Interviewer: The target is the ribonuclease P protein component from Syntrophotalea: MKTLGFSLSRCSKIRCSDEYRRLRRNGRRRHTRNFIIYTQLRENSGPARLGLTVSRKVGRAVTRNRVKRLLREFFRLHQSFIGCGQDVSIVAKPGAANLDYWQICDELAFLFRPDIVEKSP

The starting nanobody, numbered sequentially along its chain, is: QVKLEESGGGLVQAGGSLRLSCAASGRTDSIHVMGWFRQTPGKERELVAAIIIRSGTPHYADSVKGRFTISRDNAKSTVYLQMNSLKPEDTAVYYCAATDPDDMALYWGPGTQVTVSS

This is the structural model for those sequences.
Amino acid sequence: MKTLGFSLSRCSKIRCSDEYRRLRRNGRRRHTRNFIIYTQLRENSGPARLGLTVSRKVGRAVTRNRVKRLLREFFRLHQSFIGCGQDVSIVAKPGAANLDYWQICDELAFLFRPDIVEKSP
Amino acid sequence: QVKLEESGGGLVQAGGSLRLSCAASGRTDSIHVMGWFRQTPGKERELVAAIIIRSGTPHYADSVKGRFTISRDNAKSTVYLQMNSLKPEDTAVYYCAATDPDDMALYWGPGTQVTVSS
Repeated sequence: MKTLGFSLSRCSKIRCSDEYRRLRRNGRRRHTRNFIIYTQLRENSGPARLGLTVSRKVGRAVTRNRVKRLLREFFRLHQSFIGCGQDVSIVAKPGAANLDYWQICDELAFLFRPDIVEKSP
Repeated sequence: QVKLEESGGGLVQAGGSLRLSCAASGRTDSIHVMGWFRQTPGKERELVAAIIIRSGTPHYADSVKGRFTISRDNAKSTVYLQMNSLKPEDTAVYYCAATDPDDMALYWGPGTQVTVSS
């Protein structure tokens, strides 16, 4: 078996506005210095999924695309560490424009805690 | 390329301790995160602990907090998982994993069995 990277990119995206709204309504919200992060464990299993919101407040299109790329790279590379069934939406604050990849990893590493709040009946 | 090799698994009584090691070899200077996962038959592989290699910052699953400690040795390109107060529920194959953002690659070791008898 090859030891190269593990890619789940097509199955790894939050796909529609209803899913985004549900995540924002029902998920856990956490603020970090440069991001707002919403998470929710889905009822079904499957790879972790990512949604991104990087508005013009972050910068011009080149800057926004760079931030999106770094976040997607982080998520793709660490999908196993984040855990199955997690929907993750990341909203970039303006300061995200200034981060390099290592700083993004440090700020988002709390996602490596695949601990799931068990639902009560 | 990176190769990972686990050691230190085995059979231990409940309440006991084991220390797992994962040695990385090859092109290790760009490894960003290393961690331990575990898997029981019929279940999905789960993260146990992770460490950011540059900062040494650890992260743990709730099920192992206070009992397991992940650490690194910079000079040996090795991470350790000290497992204390072991429970039968900790029985699994433990896999080492490492991420390399330069290659956009996740590497896995072959795994080491940990069996905790009651």

Designer: All structures and outcomes here are computed predictions, with no binding measurements behind them.

Interviewer: What happens with H to L at position 32, V to I at 33 and G to Y at 35, all in CDR1?

Designer: The modelled interaction gets much weaker. In the template, H32 lies against target Y101, W102 and C105, V33 meets target H78, F81 and F112, and G35 grazes F81. The mutant has no reliable placement, and no single mutation can be blamed.

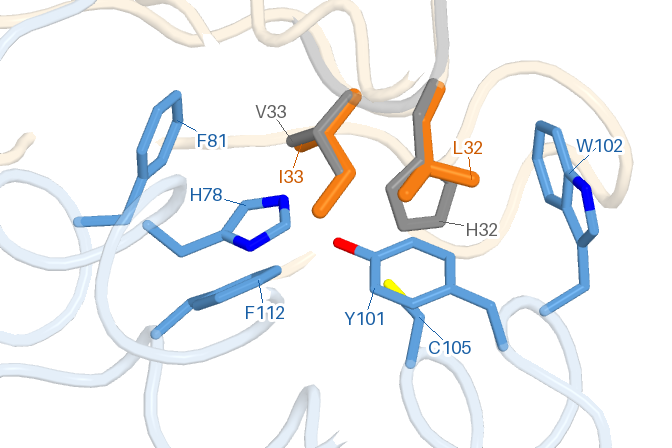
H to L at 32 and V to I at 33, overlaid on the template pose near target H78, F81 and W102, with old side chains gray, new ones orange and the target blue. Here and below, any dashes link polar atoms that lie close in one sampled model; the discussion ignores those that don't recur across predictions.

Interviewer: And A to F at position 97, in CDR3?

Designer: The predicted interaction is far weaker. The alanine only brushes target F81, and with phenylalanine no dependable pose emerges. There may be no room for a ring.

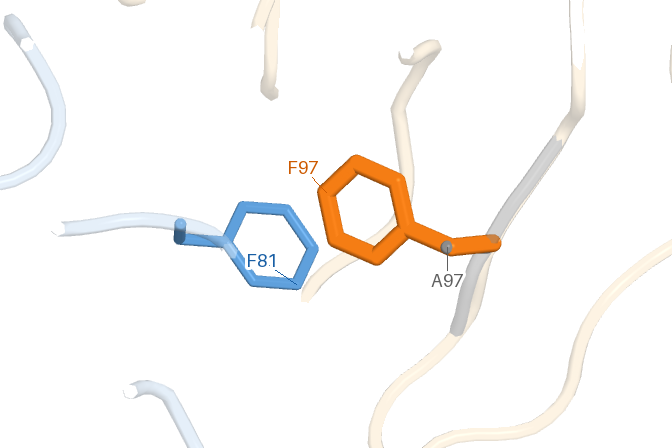
A to F at 97, overlaid on the template pose beside target F81.

Interviewer: What about G to K at position 35 alone?

Designer: That greatly weakens the modelled interaction, leaving the pose uncertain. A long, charged side chain probably fits poorly where glycine sits at the edge of target F81.

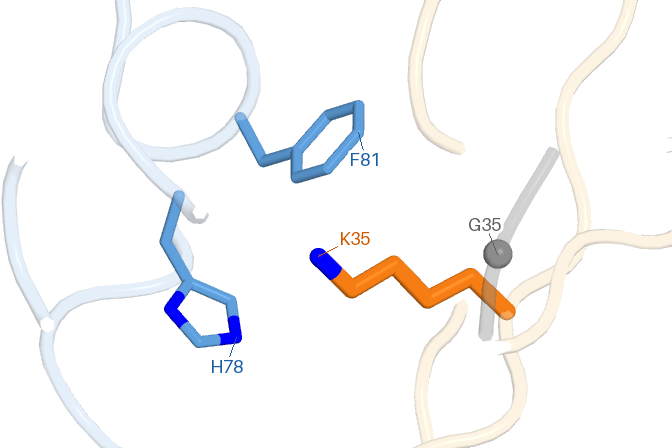
G to K at 35, with target H78 and F81.

Interviewer: L to T at position 106, in CDR3?

Designer: The predicted strength is about the same. Leucine's light contacts with target T3, L4, L77, S80 and F81 give way to a hydrogen bond with L77's backbone. Gains and losses elsewhere may balance, and the template stays.

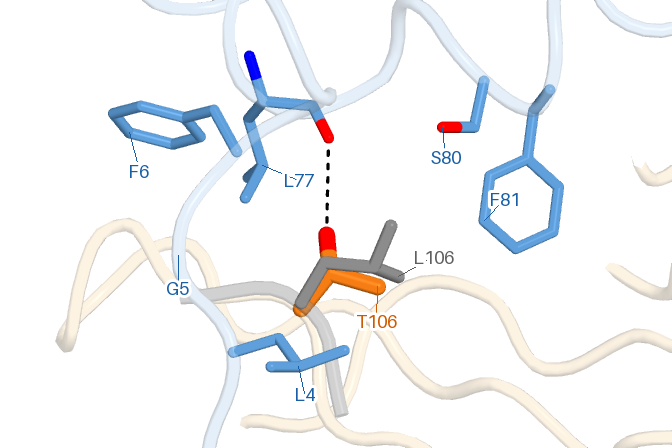
L to T at 106, with target L77, S80 and F81.

Interviewer: Take G to D at position 35, I to G at 52 in CDR2, and Y to R at 107 in CDR3.

Designer: The modelled interaction weakens, and the pose is different. Position 52 gives up its hydrophobic contact with target A109 and skims target E43 and S45. D35 grazes target G83 and C84 instead of F81, while R107 loses the tyrosine's faint contact with target T3.

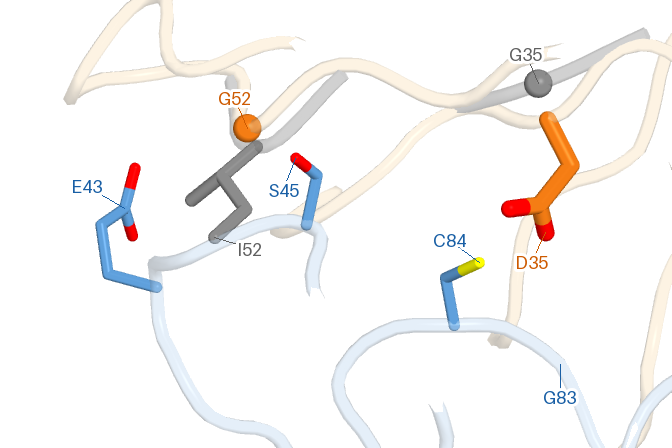
I to G at 52 and G to D at 35 near target E43, S45, G83 and C84, with the old binder overlaid on the new pose.

Interviewer: How does V to L at position 33 fare?

Designer: The modelled interaction gets stronger, making this the template. Leucine keeps target F81 and F112 but leaves H78. The pose shifts, so that binder H32 hydrogen-bonds to target D106 and binder P101 reaches target W102 and C105. Some other contacts go, but the reseating may explain the gain.

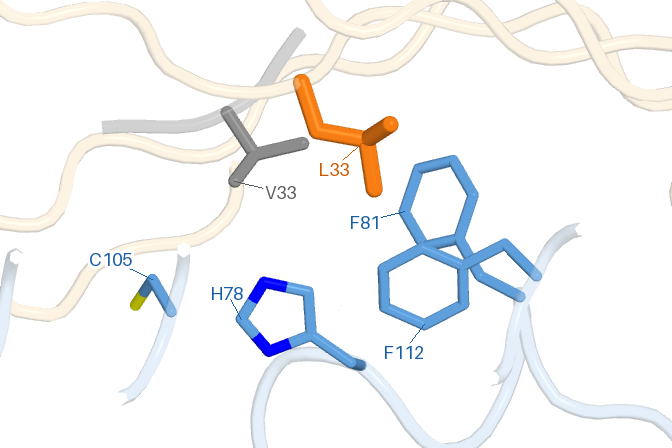
V to L at 33, with target H78, F81 and F112.

Interviewer: In CDR3, what about P to D at position 101, D to L at 102 and Y to W at 107?

Designer: Predicted binding is much weaker, with no trustworthy pose. In the template, P101 rests on target Y101, W102 and C105, D102 hydrogen-bonds to W102, and Y107 meets target K2. Replacing proline with a charge against aromatic rings could be costly, but the mutations are not separated.

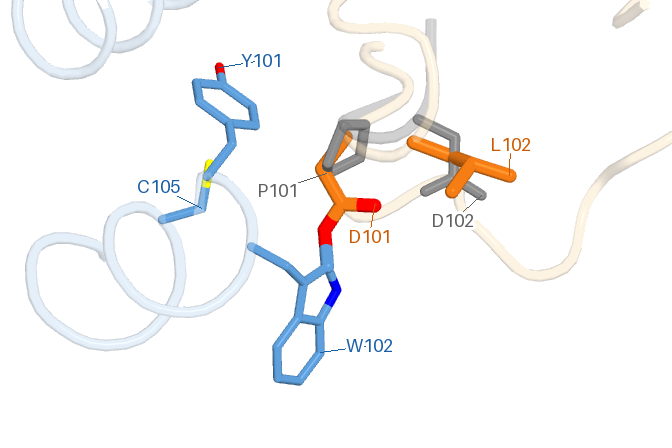
P to D at 101 and D to L at 102, with target Y101, W102 and C105.

Interviewer: H to V at position 32, L to S at 33 and L to I at 106?

Designer: Together they strengthen the modelled interaction and become the template. V32 gives up the hydrogen bond to target D106 but adds target Y101 to W102 and C105. S33 trades aromatic contacts for a hydrogen bond to target H78, and I106 trades a backbone bond with target T3 for contact with F81. The pose shifts, and binder S55 now bonds to D106. The credit cannot be divided.

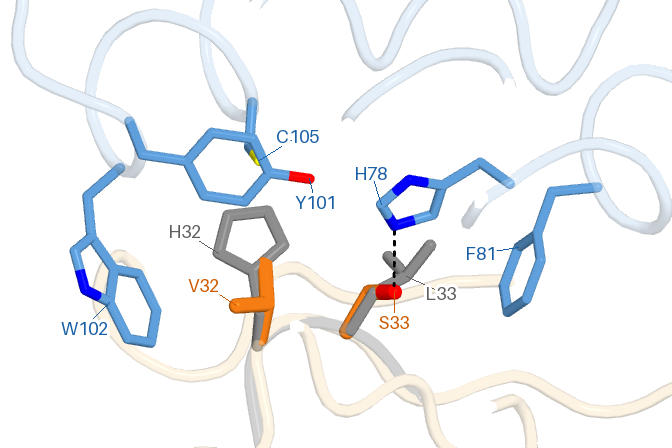
H to V at 32 and L to S at 33 near target H78, Y101 and W102, with the old binder overlaid on the new pose.

Interviewer: S to L at position 55 in CDR2, with D to E at 103 and A to I at 105 in CDR3?

Designer: The predicted interaction gets weaker. L55 still touches target D106 but cannot hydrogen-bond to it, a plausible cause. Position 103 has no lasting target contact either way, and 105 still only grazes target L77.

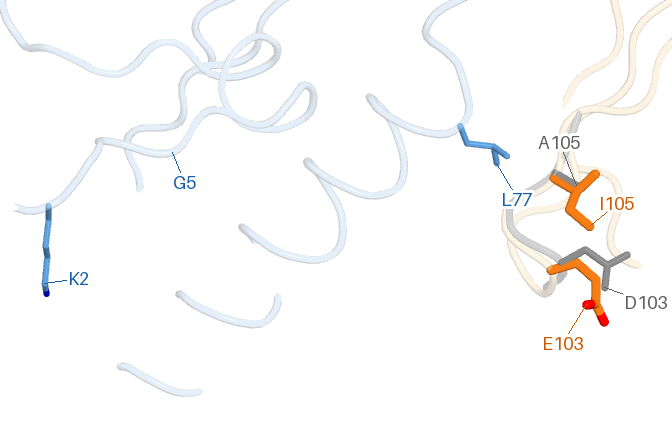
A to I at 105 and D to E at 103, with target K2, G5 and L77.

Interviewer: What does S to D at position 33 do?

Designer: It makes the modelled interaction far weaker. Aspartate keeps the hydrogen bond to target H78, but binder T99 loses its own, and binder I52 leaves target F112. A charge beside this largely hydrophobic patch is probably unwelcome.

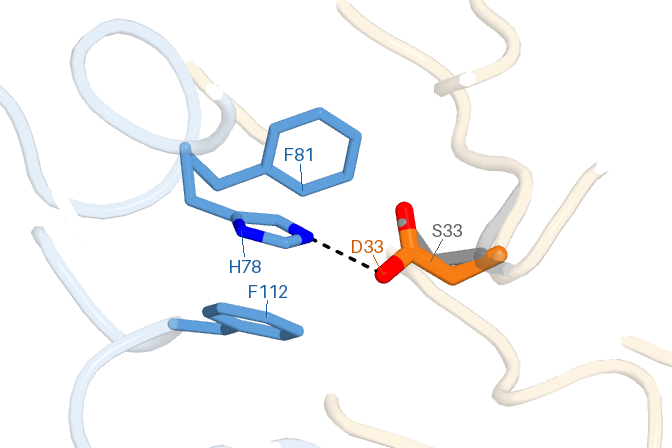
S to D at 33, with target H78, F81 and F112.

Interviewer: S to D at position 55, I to L at 106 and Y to R at 107?

Designer: Predicted binding weakens sharply. Where serine made a hydrogen bond, D55 puts a negative charge beside target D106, suggesting repulsion. L106 keeps target F81, and 107 remains without stable contact. Binder T99 also loses target H78, so the cause may be shared.

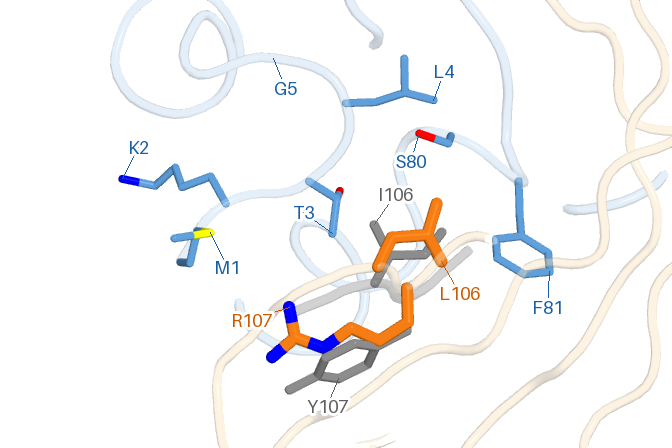
I to L at 106 and Y to R at 107, with target K2, T3, S80 and F81.

Interviewer: And A to D at position 97?

Designer: The modelled interaction becomes much weaker, and no convincing pose remains. As with phenylalanine, the spot beside target F81 may be too tight, and burying a charge would add a further cost.

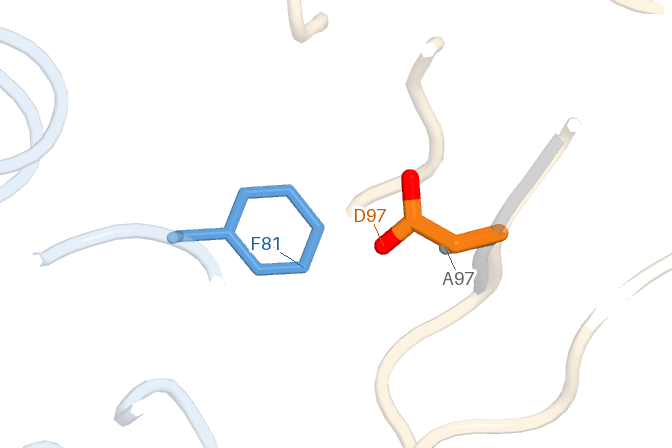
A to D at 97, overlaid on the template pose beside target F81.

Interviewer: T to D at position 99, in CDR3?

Designer: The result is a far weaker predicted interaction, without a settled pose. Threonine hydrogen-bonds to target H78 while nestling against L77 and F81. Aspartate lacks its hydroxyl and methyl group, and presumably cannot do both jobs.

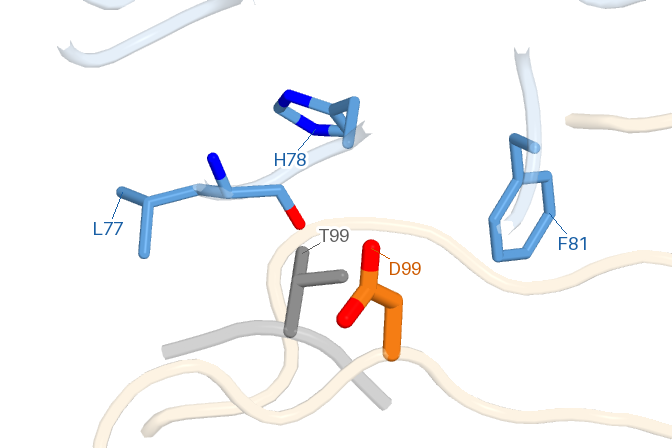
T to D at 99, with target L77, H78 and F81.

Interviewer: S to T at position 33, I to L at 52 and D to E at 102?

Designer: The modelled interaction grows stronger, and the template takes all three. T33 keeps the hydrogen bond to target H78 and adds contact with F81 and F112, plausibly through its extra methyl group. Position 52 moves from target A109 and F112 to C105, D106 and A109, while 102 still makes no lasting contact. None is tested alone.

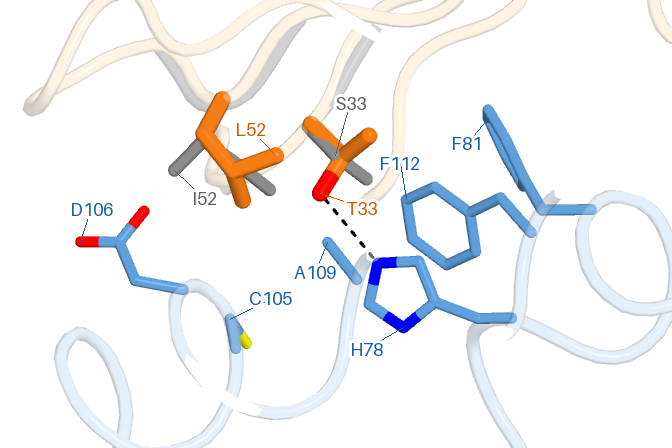
I to L at 52 and S to T at 33, with target H78, F81, C105, A109 and F112.

Interviewer: What about T to Q at position 99?

Designer: Predicted binding gets much weaker. Glutamine still touches target L77 and H78 but loses the hydrogen bond and F81, and binder P101 and M104 come off L77. With the aspartate result, this suggests that threonine's compact shape matters as well as its polarity.

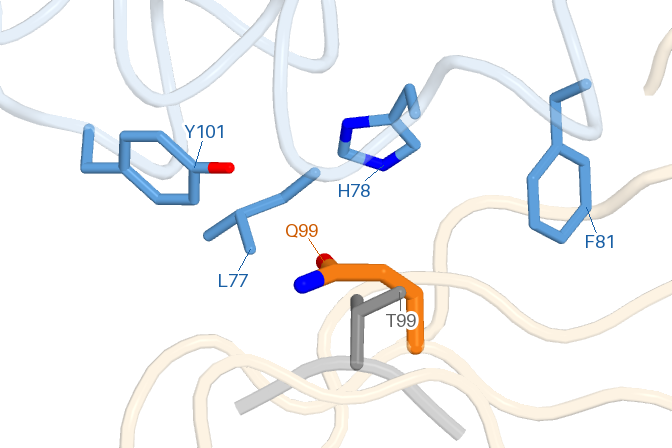
T to Q at 99, with target L77, H78 and F81.

Interviewer: T to I at position 33, P to A at 101 and Y to I at 107?

Designer: The modelled interaction weakens greatly. I33 keeps target H78, F81 and F112 but cannot make the hydrogen bond. A101 only skims target L77 and Y101, where proline sat firmly, and I107 loses target K2. Any of these losses could contribute.

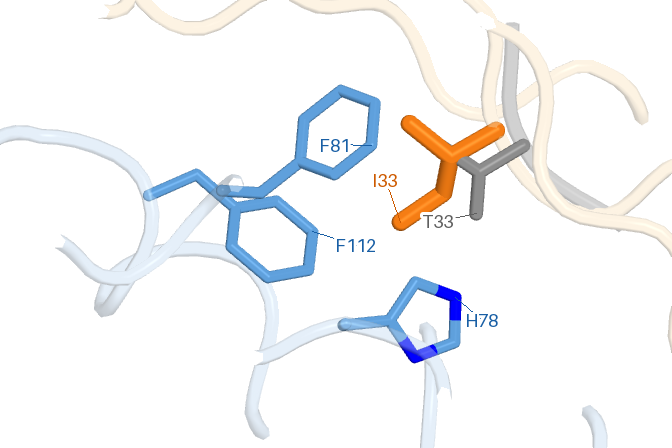
T to I at 33, with target H78, F81 and F112.

Interviewer: Which design comes out best overall?

Designer: The current template, with a much stronger predicted interaction than the start and a confidently modelled interface. It carries H to V at 32, V to T at 33, I to L at 52, D to E at 102 and L to I at 106: QVKLEESGGGLVQAGGSLRLSCAASGRTDSIVTMGWFRQTPGKERELVAAILIRSGTPHYADSVKGRFTISRDNAKSTVYLQMNSLKPEDTAVYYCAATDPEDMAIYWGPGTQVTVSS

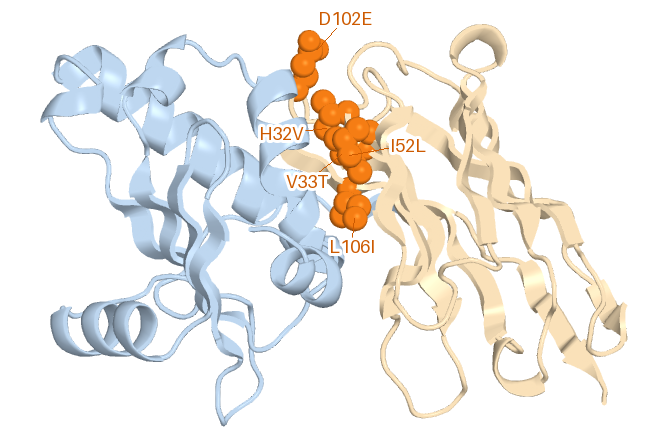
The final complex, with the target pale blue, the binder pale orange and side chains that differ from the start as orange spheres.

Interviewer: What does this target want from a binder?

Designer: The predictions favor hydrophobic cover for its helices, with well-placed hydroxyls. Binder T33 and T99 each hydrogen-bond to target H78 while touching F81, and framework F37 and L47, with CDR2's A50, also surround F81. Compact nonpolar residues at binder 32, 52 and 101 cover target Y101, W102, C105 and A109, and serine at 55 suits target D106, though those preferences come from combined mutants.

The predictions disfavor bulk or charge at binder 35 and 97, aspartate at 33, aspartate or glutamine at 99, and probably a negative charge facing target D106. Binder 106 appears more tolerant, accepting leucine, threonine or isoleucine.